Designing a minibinder against a PAS domain protein

This site asks a binder to cover a nonpolar patch bordered by both positive and negative side chains. Covering hydrocarbon is generally favorable, but stripping water from a charged group is costly unless a suitable partner takes its place. The target is a PAS domain-containing protein from the Rhizobium/Agrobacterium group.

Target sequence: MRNQASRAIFDYWINLKRDGMAPLKTEIDPAALRHLLPHLFMAAMDPAGTLAFRLAGTRICELFDREFRGKPFADVWQETDHRQPVEIAHGVIHSQQPALLDVLASNGHIRHAYEMLLLPIRSVETAASDRIFGALLPAVSPYPVTATPAMFLTLENWTFLTGGGSYFGVPVTGDRRSFSHTPGRSPS

Starting binder, 66 residues: MEELKEEFEEAARIAKRRGLPPFSRRFQRIIFRFDEIEDDDDEDSEDELIFAYVEARDLAERLRRR

Co-folded model of the target and the binder:
Amino acid sequence: MRNQASRAIFDYWINLKRDGMAPLKTEIDPAALRHLLPHLFMAAMDPAGTLAFRLAGTRICELFDREFRGKPFADVWQETDHRQPVEIAHGVIHSQQPALLDVLASNGHIRHAYEMLLLPIRSVETAASDRIFGALLPAVSPYPVTATPAMFLTLENWTFLTGGGSYFGVPVTGDRRSFSHTPGRSPS
Amino acid sequence: MEELKEEFEEAARIAKRRGLPPFSRRFQRIIFRFDEIEDDDDEDSEDELIFAYVEARDLAERLRRR
């Protein structure tokens, strides 16, 4: 994780996790994350299997100059390239494993590096996860300010995260994080 | 709910008067979000409303510090 806020959110989620199961959404205290809320989002799987936004913080909406509530998660990604990020998000839910994505926010001229954290959560006290608690944060500081809204995200790299903050198969590797969309363990 | 929206509408006006358009636009987004969540009125709406409210309170505090 390149942004300290991403680390703080991940550590918060880890501390809520119990008995190998993702936290309930009601266990997430927005006051504990208040300064980060503008960068957070929540998405839910509907009965048809479509992942859609339920909430997106104002800094995310500002980045794209649009609202996301009720829109498919696919809509934030480049139209021709949204399949892999959606599959990753489904994998996060089904395996209850967090993921970290290296992404670019593009406005047609300039691309800014962001990272997206995907954390599984449960809406009810069953063993199954059906929601994403997510973050979209700049990969570098300071937070970029542009006059032109981003049009979409593109995926550069991704990995699943282990429960201890270690990356499975490659616990501490800073320079080997290039991954394909079908990794076995911890791709590099 | 109307009392909460009035509070943040006033914050948006204060931000505009102080020459802080980005703050004003963010409050306007929050007010729109309250409306959308209230219109849905489903089982998840209360949690989402609380998240929206806490974000609004934090933004108001940041405005005061400016």

All structures and binding outcomes here are computed predictions, with no experimental measurements behind them.

The binder's second helix lies along target Thr58, Cys61, Asp65, Glu67 and Arg69, while its third crosses the nonpolar patch around target Pro30, Leu37 and Met42. Each mutant is made from and compared with the reference, the best design so far, which is initially the starting binder.

1. Does p.Arg29Phe make the binder stick better to the target? Prediction: No, it makes binding far worse. In the second helix, binder Arg29 rests against target Cys61 and forms salt bridges with target Asp65 and Glu67. Phenylalanine still touches target Cys61, Glu62 and Asp65 but offers no positive charge, which probably explains its poor fit to this acidic patch. The reference stays.

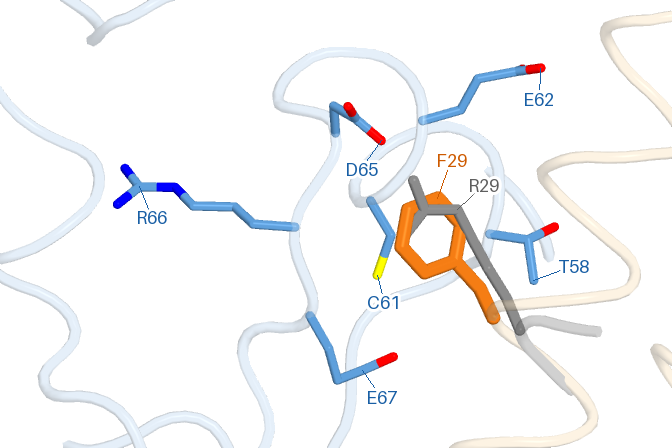
Binder p.Arg29Phe, with the old side chain in gray, the new one in orange, and target residues including Cys61, Asp65 and Glu67 in blue. Each close-up shows one of several predicted models, with close polar atoms joined by dashes; the text counts only contacts that most of the models share.

2. Would p.Ile37Trp/p.Asp44Leu/p.Val54Trp give me a better binder than I have now? Prediction: No, a much worse binder. In the reference, binder Ile37 touches target Arg69, binder Asp44 pairs with target Lys25 and Arg131, and binder Val54 sits against target Pro30, Arg34 and Leu37. The mutant cannot be placed reliably on the target and is dropped. Crowding and lost charge pairing are both plausible causes, but their effects cannot be separated.

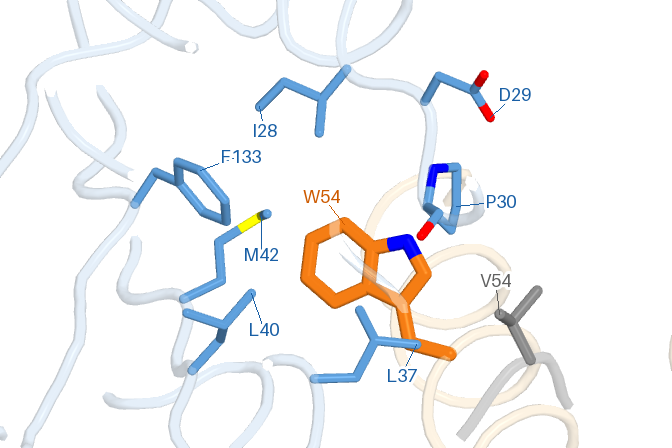
Binder p.Val54Trp with target residues including Pro30, Leu37 and Met42.

3. Is p.Phe51Trp a better binder, a worse binder, or equivalent? Prediction: A better binder. From the third helix, binder Phe51 reaches target Ile28, Pro30, Leu37, Met42 and Leu55. Tryptophan keeps those neighbors and also reaches target Leu40 and Phe133, suggesting that its larger ring system fills the nonpolar pocket more completely. This mutant becomes the reference.

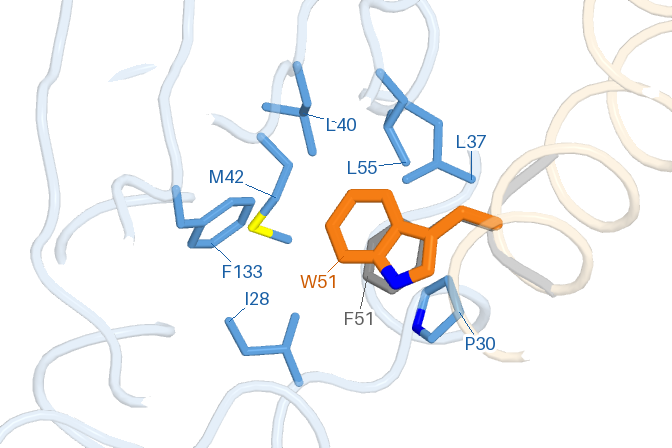
Binder p.Phe51Trp among target residues including Leu37, Leu40, Leu55 and Phe133.

4. Should I expect p.Asp58Tyr to leave binding intact, or change it? Prediction: Change it, greatly for the worse. Farther along the third helix, binder Asp58 touches target Arg34 and hydrogen-bonds to target His35. Tyrosine lies against both but lacks the hydrogen bond and the negative charge. That loss may matter in this reference, although the contacts hardly account for so large a drop. Asp58 is retained.

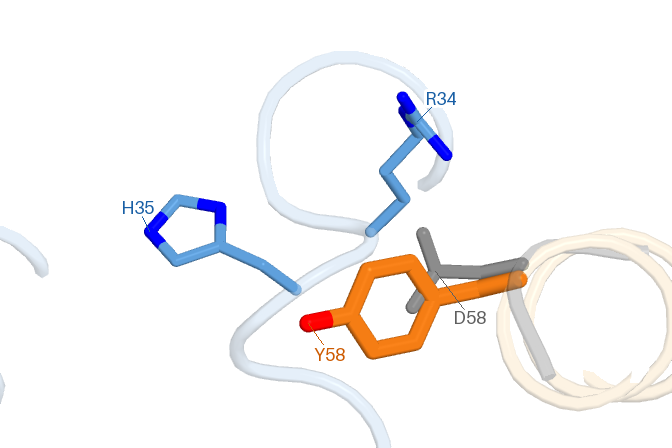
Binder p.Asp58Tyr beside target Arg34 and His35.

5. If I introduce p.Glu36His/p.Asp42Glu/p.Ser45Tyr, what happens to binding? Prediction: Binding decreases sharply. Binder Glu36 leans on target Arg69, and binder Asp42, in the loop before the third helix, forms a salt bridge with target Arg54. Neither replacement holds a lasting contact, and binder position 45 has none before or after. A looser hold on these arginines may be responsible, though no single mutation can be blamed. The reference is unchanged.

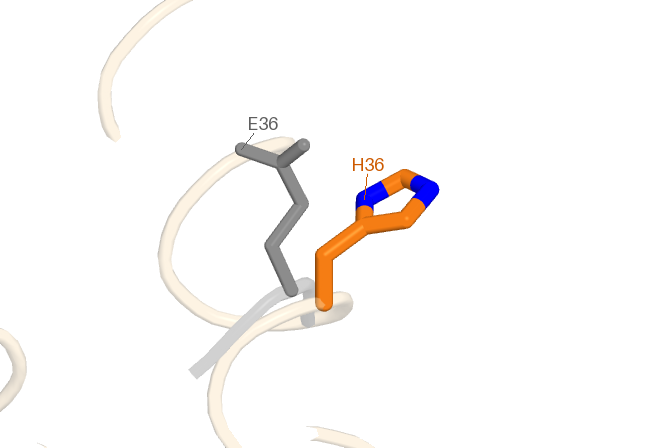
Binder p.Glu36His, with the old binder laid onto the new pose and no target residue near enough to draw.

6. Does p.Arg29Phe/p.Phe32Asn/p.Asp58Tyr help the binder hold the target? Prediction: No, binding is far weaker. Binder position 29 gives up its salt bridges to target Asp65 and Glu67, position 32 stops touching target Glu67, and position 58 trades its hydrogen bond for packing against target Arg34, His35 and Pro38. The mutations at 29 and 58 are each harmful alone in mutants 1 and 4, so they probably contribute. The set is discarded.

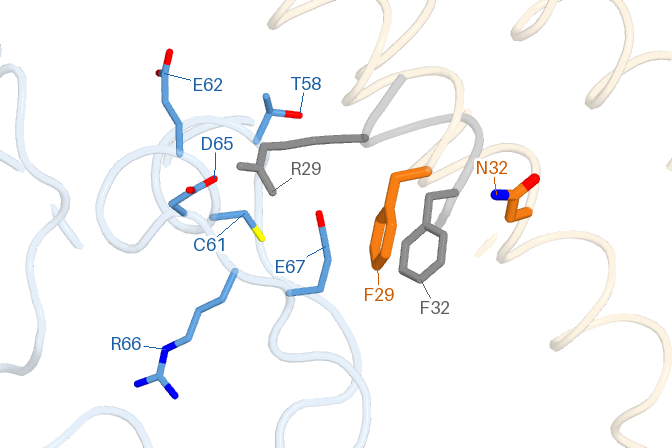
Binder p.Arg29Phe/p.Phe32Asn near target residues including Cys61, Asp65 and Glu67.

7. Would ordering p.Arg29Gln/p.Ser45Asn/p.Glu55Phe give me a better binder? Prediction: No, a far worse one. Besides removing the charge of binder Arg29, this set replaces binder Glu55, which lies against target Leu37 and Pro38 and hydrogen-bonds to both the backbone and side chain of target Thr58. Phenylalanine cannot make those bonds. No dependable bound arrangement emerges, so the share of each mutation is unknown, and the reference stands.

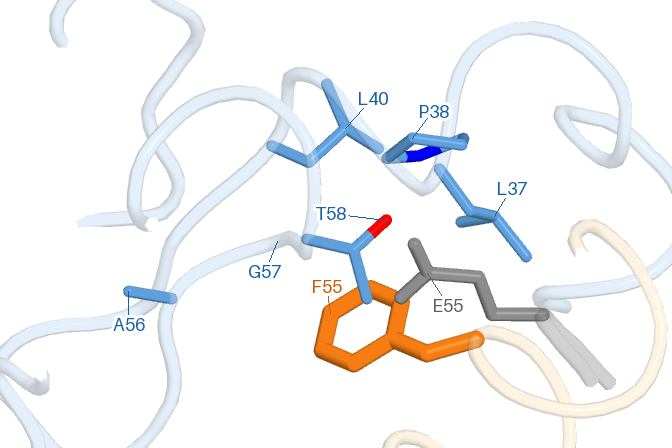
Binder p.Glu55Phe with target residues including Leu37, Pro38 and Thr58.

8. How does p.Arg29Met compare with the reference: better, worse, or equivalent? Prediction: A worse binder. Methionine is long and flexible like arginine, and it settles against target Thr58, Cys61 and Glu62, but the salt bridges to target Asp65 and Glu67 disappear. Together with mutant 1, this suggests that nonpolar contact cannot stand in for positive charge here. The binder keeps Arg29.

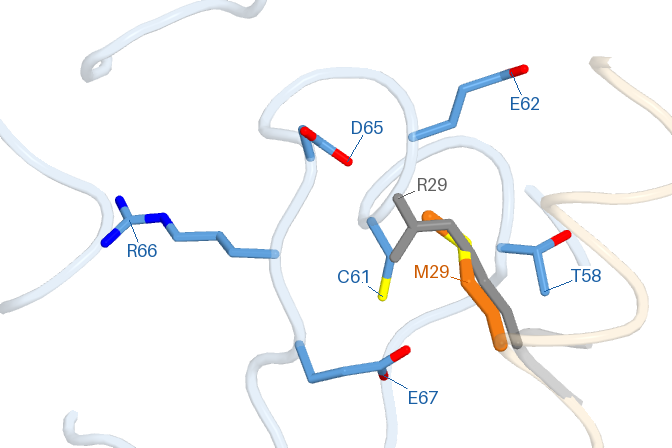
Binder p.Arg29Met with target residues including Cys61, Glu62, Asp65 and Glu67.

9. Will p.Arg26Glu/p.Asp44Tyr/p.Glu48Pro preserve binding, or change it? Prediction: Change it, much for the worse. In the reference, binder Arg26 hydrogen-bonds to target Thr58, binder Asp44 pairs with target Lys25 and Arg131, and binder Glu48 pairs with target Arg54 and Arg69. The mutant has no trustworthy modelled position and is set aside. Lost polar partners and a helix-disrupting proline could each contribute.

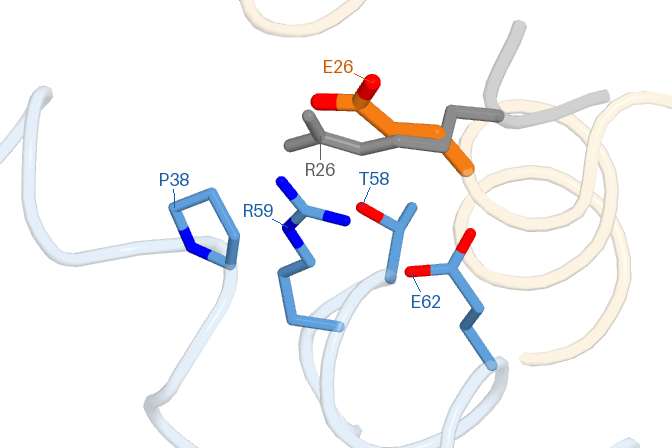
Binder p.Arg26Glu, laid onto the earlier design's pose, with target Pro38, Thr58, Arg59 and Glu62.

10. What happens to binding with p.Phe32Asn alone? Prediction: Binding stays about where it is. Binder Phe32, in the second helix, rests on target Glu67, whereas asparagine finds no regular partner. The ring's contact therefore seems dispensable, which supports attributing the drop in mutant 6 to its other mutations. The reference keeps Phe32.

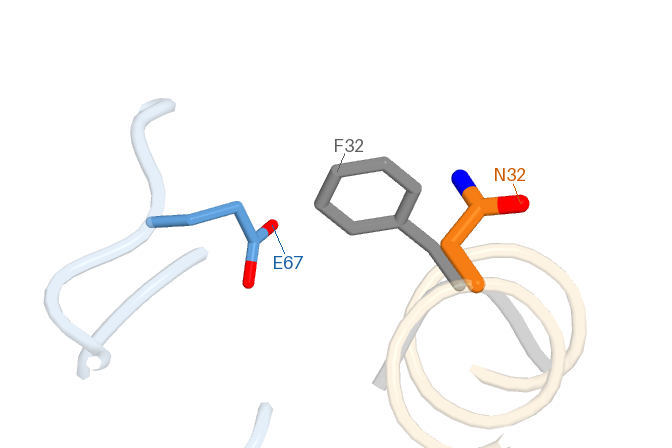
Binder p.Phe32Asn beside target Glu67.

11. Does p.Arg33Tyr make the binder stick better? Prediction: No, it makes binding worse. Binder Arg33, in the second helix, hydrogen-bonds to the backbone of target Ala56. Tyrosine preserves that bond and adds contact with target Leu55 and Arg69, while binder Glu36 loses touch with target Arg69. The ring may displace its neighbor, but the contacts do not clearly explain the result. Arg33 stays.

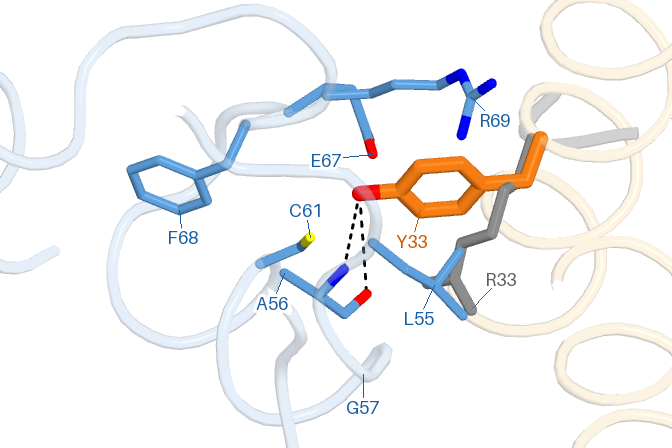
Binder p.Arg33Tyr with target residues including Leu55, Ala56 and Arg69.

12. Would p.Glu9Arg/p.Asp42Ser/p.Asp47Leu give me a better binder than the reference? Prediction: Yes, a better binder. In the third helix, binder position 47 exchanges a salt bridge with target Lys25 for nonpolar contact with target Pro30 and Met42. Binder Ser42 only grazes target Arg54 and Arg69, ending the salt bridge there, while binder Glu43 gains a backbone hydrogen bond with target Lys25 and a salt bridge with target Arg131. Binder position 9, in the first helix, has no persistent contact either way. Wider nonpolar coverage and a reseated loop may both help, but no mutation is tested alone. All three enter the reference.

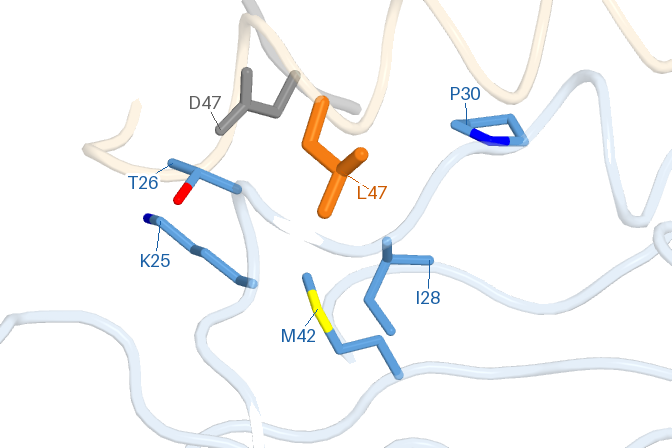
Binder p.Asp47Leu with target residues including Lys25, Pro30 and Met42.

13. On this reference, does p.Asp58Tyr give a better, worse, or equivalent binder? Prediction: Roughly equivalent. Tyrosine again lies against target Arg34 and His35 at the expense of the hydrogen bond to His35. This time binder Glu61 gains a salt bridge with target Arg34, which may compensate. The contrast with mutant 4 shows that a mutation's predicted cost can depend on the rest of the binder. It is not carried forward.

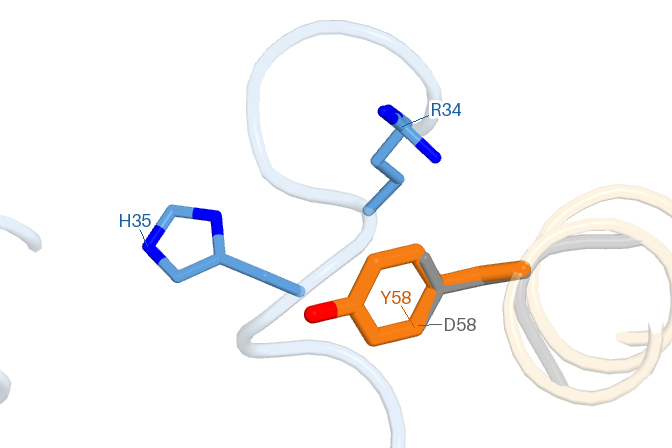
Binder p.Asp58Tyr with target Arg34 and His35.

14. Should I expect p.Phe32Leu to leave binding intact, or change it? Prediction: Leave it essentially intact. Leucine touches target Glu67 as phenylalanine does. Since asparagine is also tolerated in mutant 10, binder position 32 appears to have no particular need for an aromatic ring. The reference is unchanged.

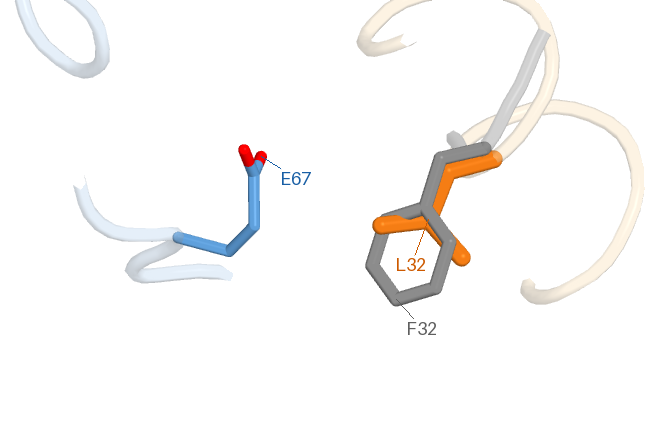
Binder p.Phe32Leu next to target Glu67.

15. If I introduce p.Glu55Tyr, what happens to binding? Prediction: Binding falls steeply. Binder Glu55 hydrogen-bonds to the backbone and side chain of target Thr58, and with tyrosine in its place the complex cannot be modelled with confidence. A bulky phenol probably cannot reproduce the bonding geometry of the carboxylate. The same reasoning fits phenylalanine in mutant 7, and Glu55 is retained.

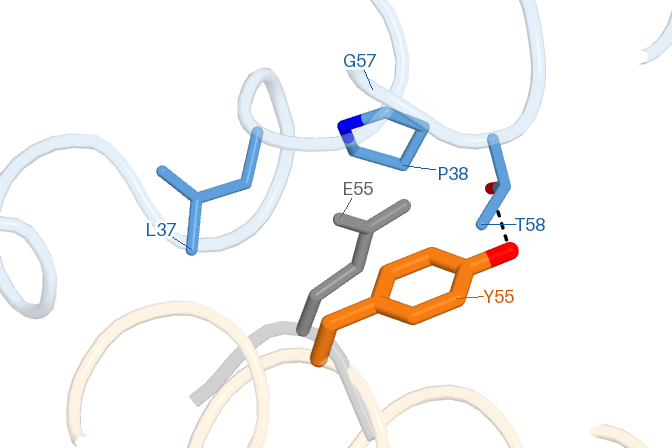
Binder p.Glu55Tyr with target Leu37, Pro38, Gly57 and Thr58.

16. Does p.Arg29Phe/p.Glu36Asn/p.Glu43Asp tighten the binder's hold on the target? Prediction: No, it weakens binding. Binder Asn36 still touches target Arg69 but loses the backbone hydrogen bond to it, and binder Asp43 adds salt bridges from the loop to target Lys25 and Arg54. Binder Phe29 lies against target Asp65 and Glu67 without pairing their charges. Earlier mutants make that a likely contributor, though this one cannot isolate it. None of the mutations is kept.

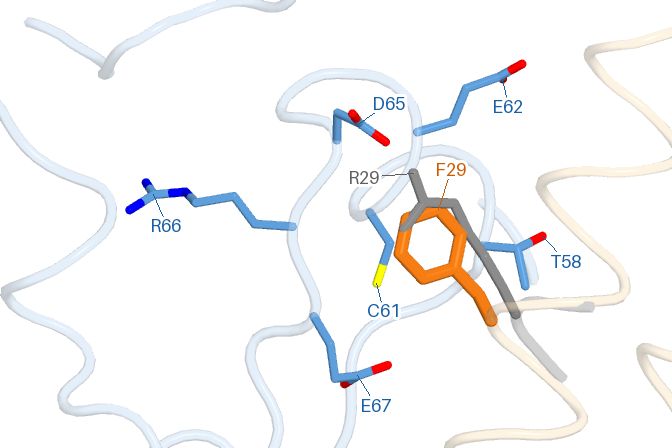
Binder p.Arg29Phe with target residues including Cys61, Asp65, Arg66 and Glu67.

17. Would ordering p.Ser45Thr give me a better binder? Prediction: No, a roughly equivalent binder. At binder position 45, early in the third helix, neither serine nor threonine engages the target consistently, so the added methyl group presumably has little to affect. Ser45 stays.

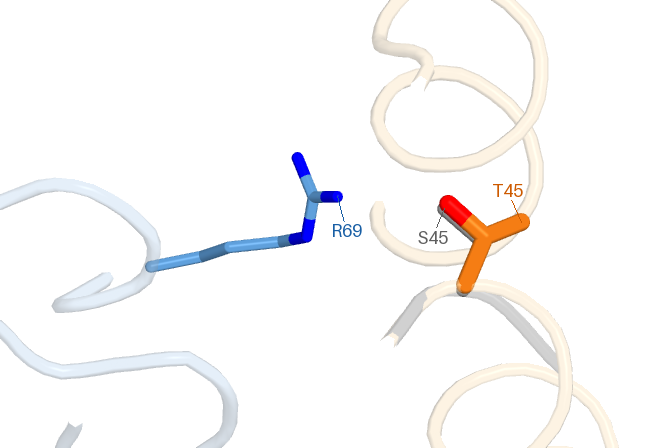
Binder p.Ser45Thr with target Arg69.

The best design overall is mutant 12, which carries p.Glu9Arg/p.Asp42Ser/p.Asp47Leu/p.Phe51Trp relative to the start. It is predicted to bind far better than the starting binder, and its interface is modelled with confidence.

Final sequence: MEELKEEFREAARIAKRRGLPPFSRRFQRIIFRFDEIEDDDSEDSELELIWAYVEARDLAERLRRR

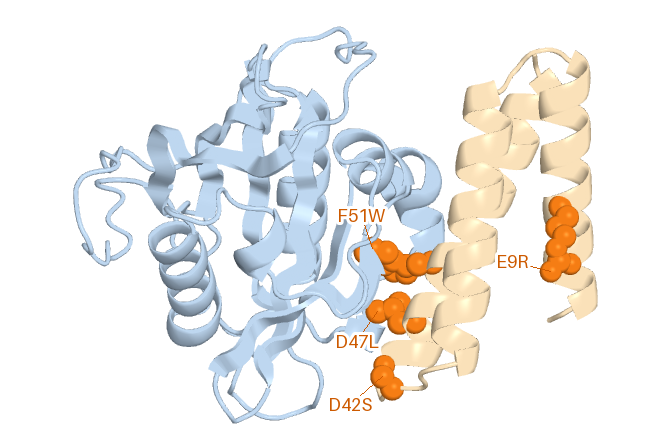
The whole final complex, with the target in pale blue, the binder in pale orange, and side chains that differ from the start as orange spheres.

The predictions favor a nonpolar center with well-matched polar groups around it. At binder position 51 they prefer tryptophan, which in the final design meets target Leu37, Leu40, Phe41, Leu55 and Phe133. Binder Leu47, Ile50 and Val54 extend the nonpolar surface over target Pro30, although Leu47 is supported only as part of a combination.

Among the polar positions, the predictions favor arginine at binder position 29, facing target Asp65 and Glu67, and glutamate at binder position 55, bonding to target Thr58. They also prefer arginine to tyrosine at binder position 33. Binder Asp40, Glu43, Asp44 and Glu48 complement the basic edge formed by target Lys25, Arg54, Arg69 and Arg131, though none is tested alone. Binder positions 32 and 45 tolerate the single mutations tried.

The predictions argue against uncharged side chains at binder position 29 and aromatic rings at 55, and they urge caution with tyrosine at 58, which is costly or neutral depending on the background. Added bulk is favored in the nonpolar pocket, while swapping a paired charge for a ring brings no predicted gain in any mutant here.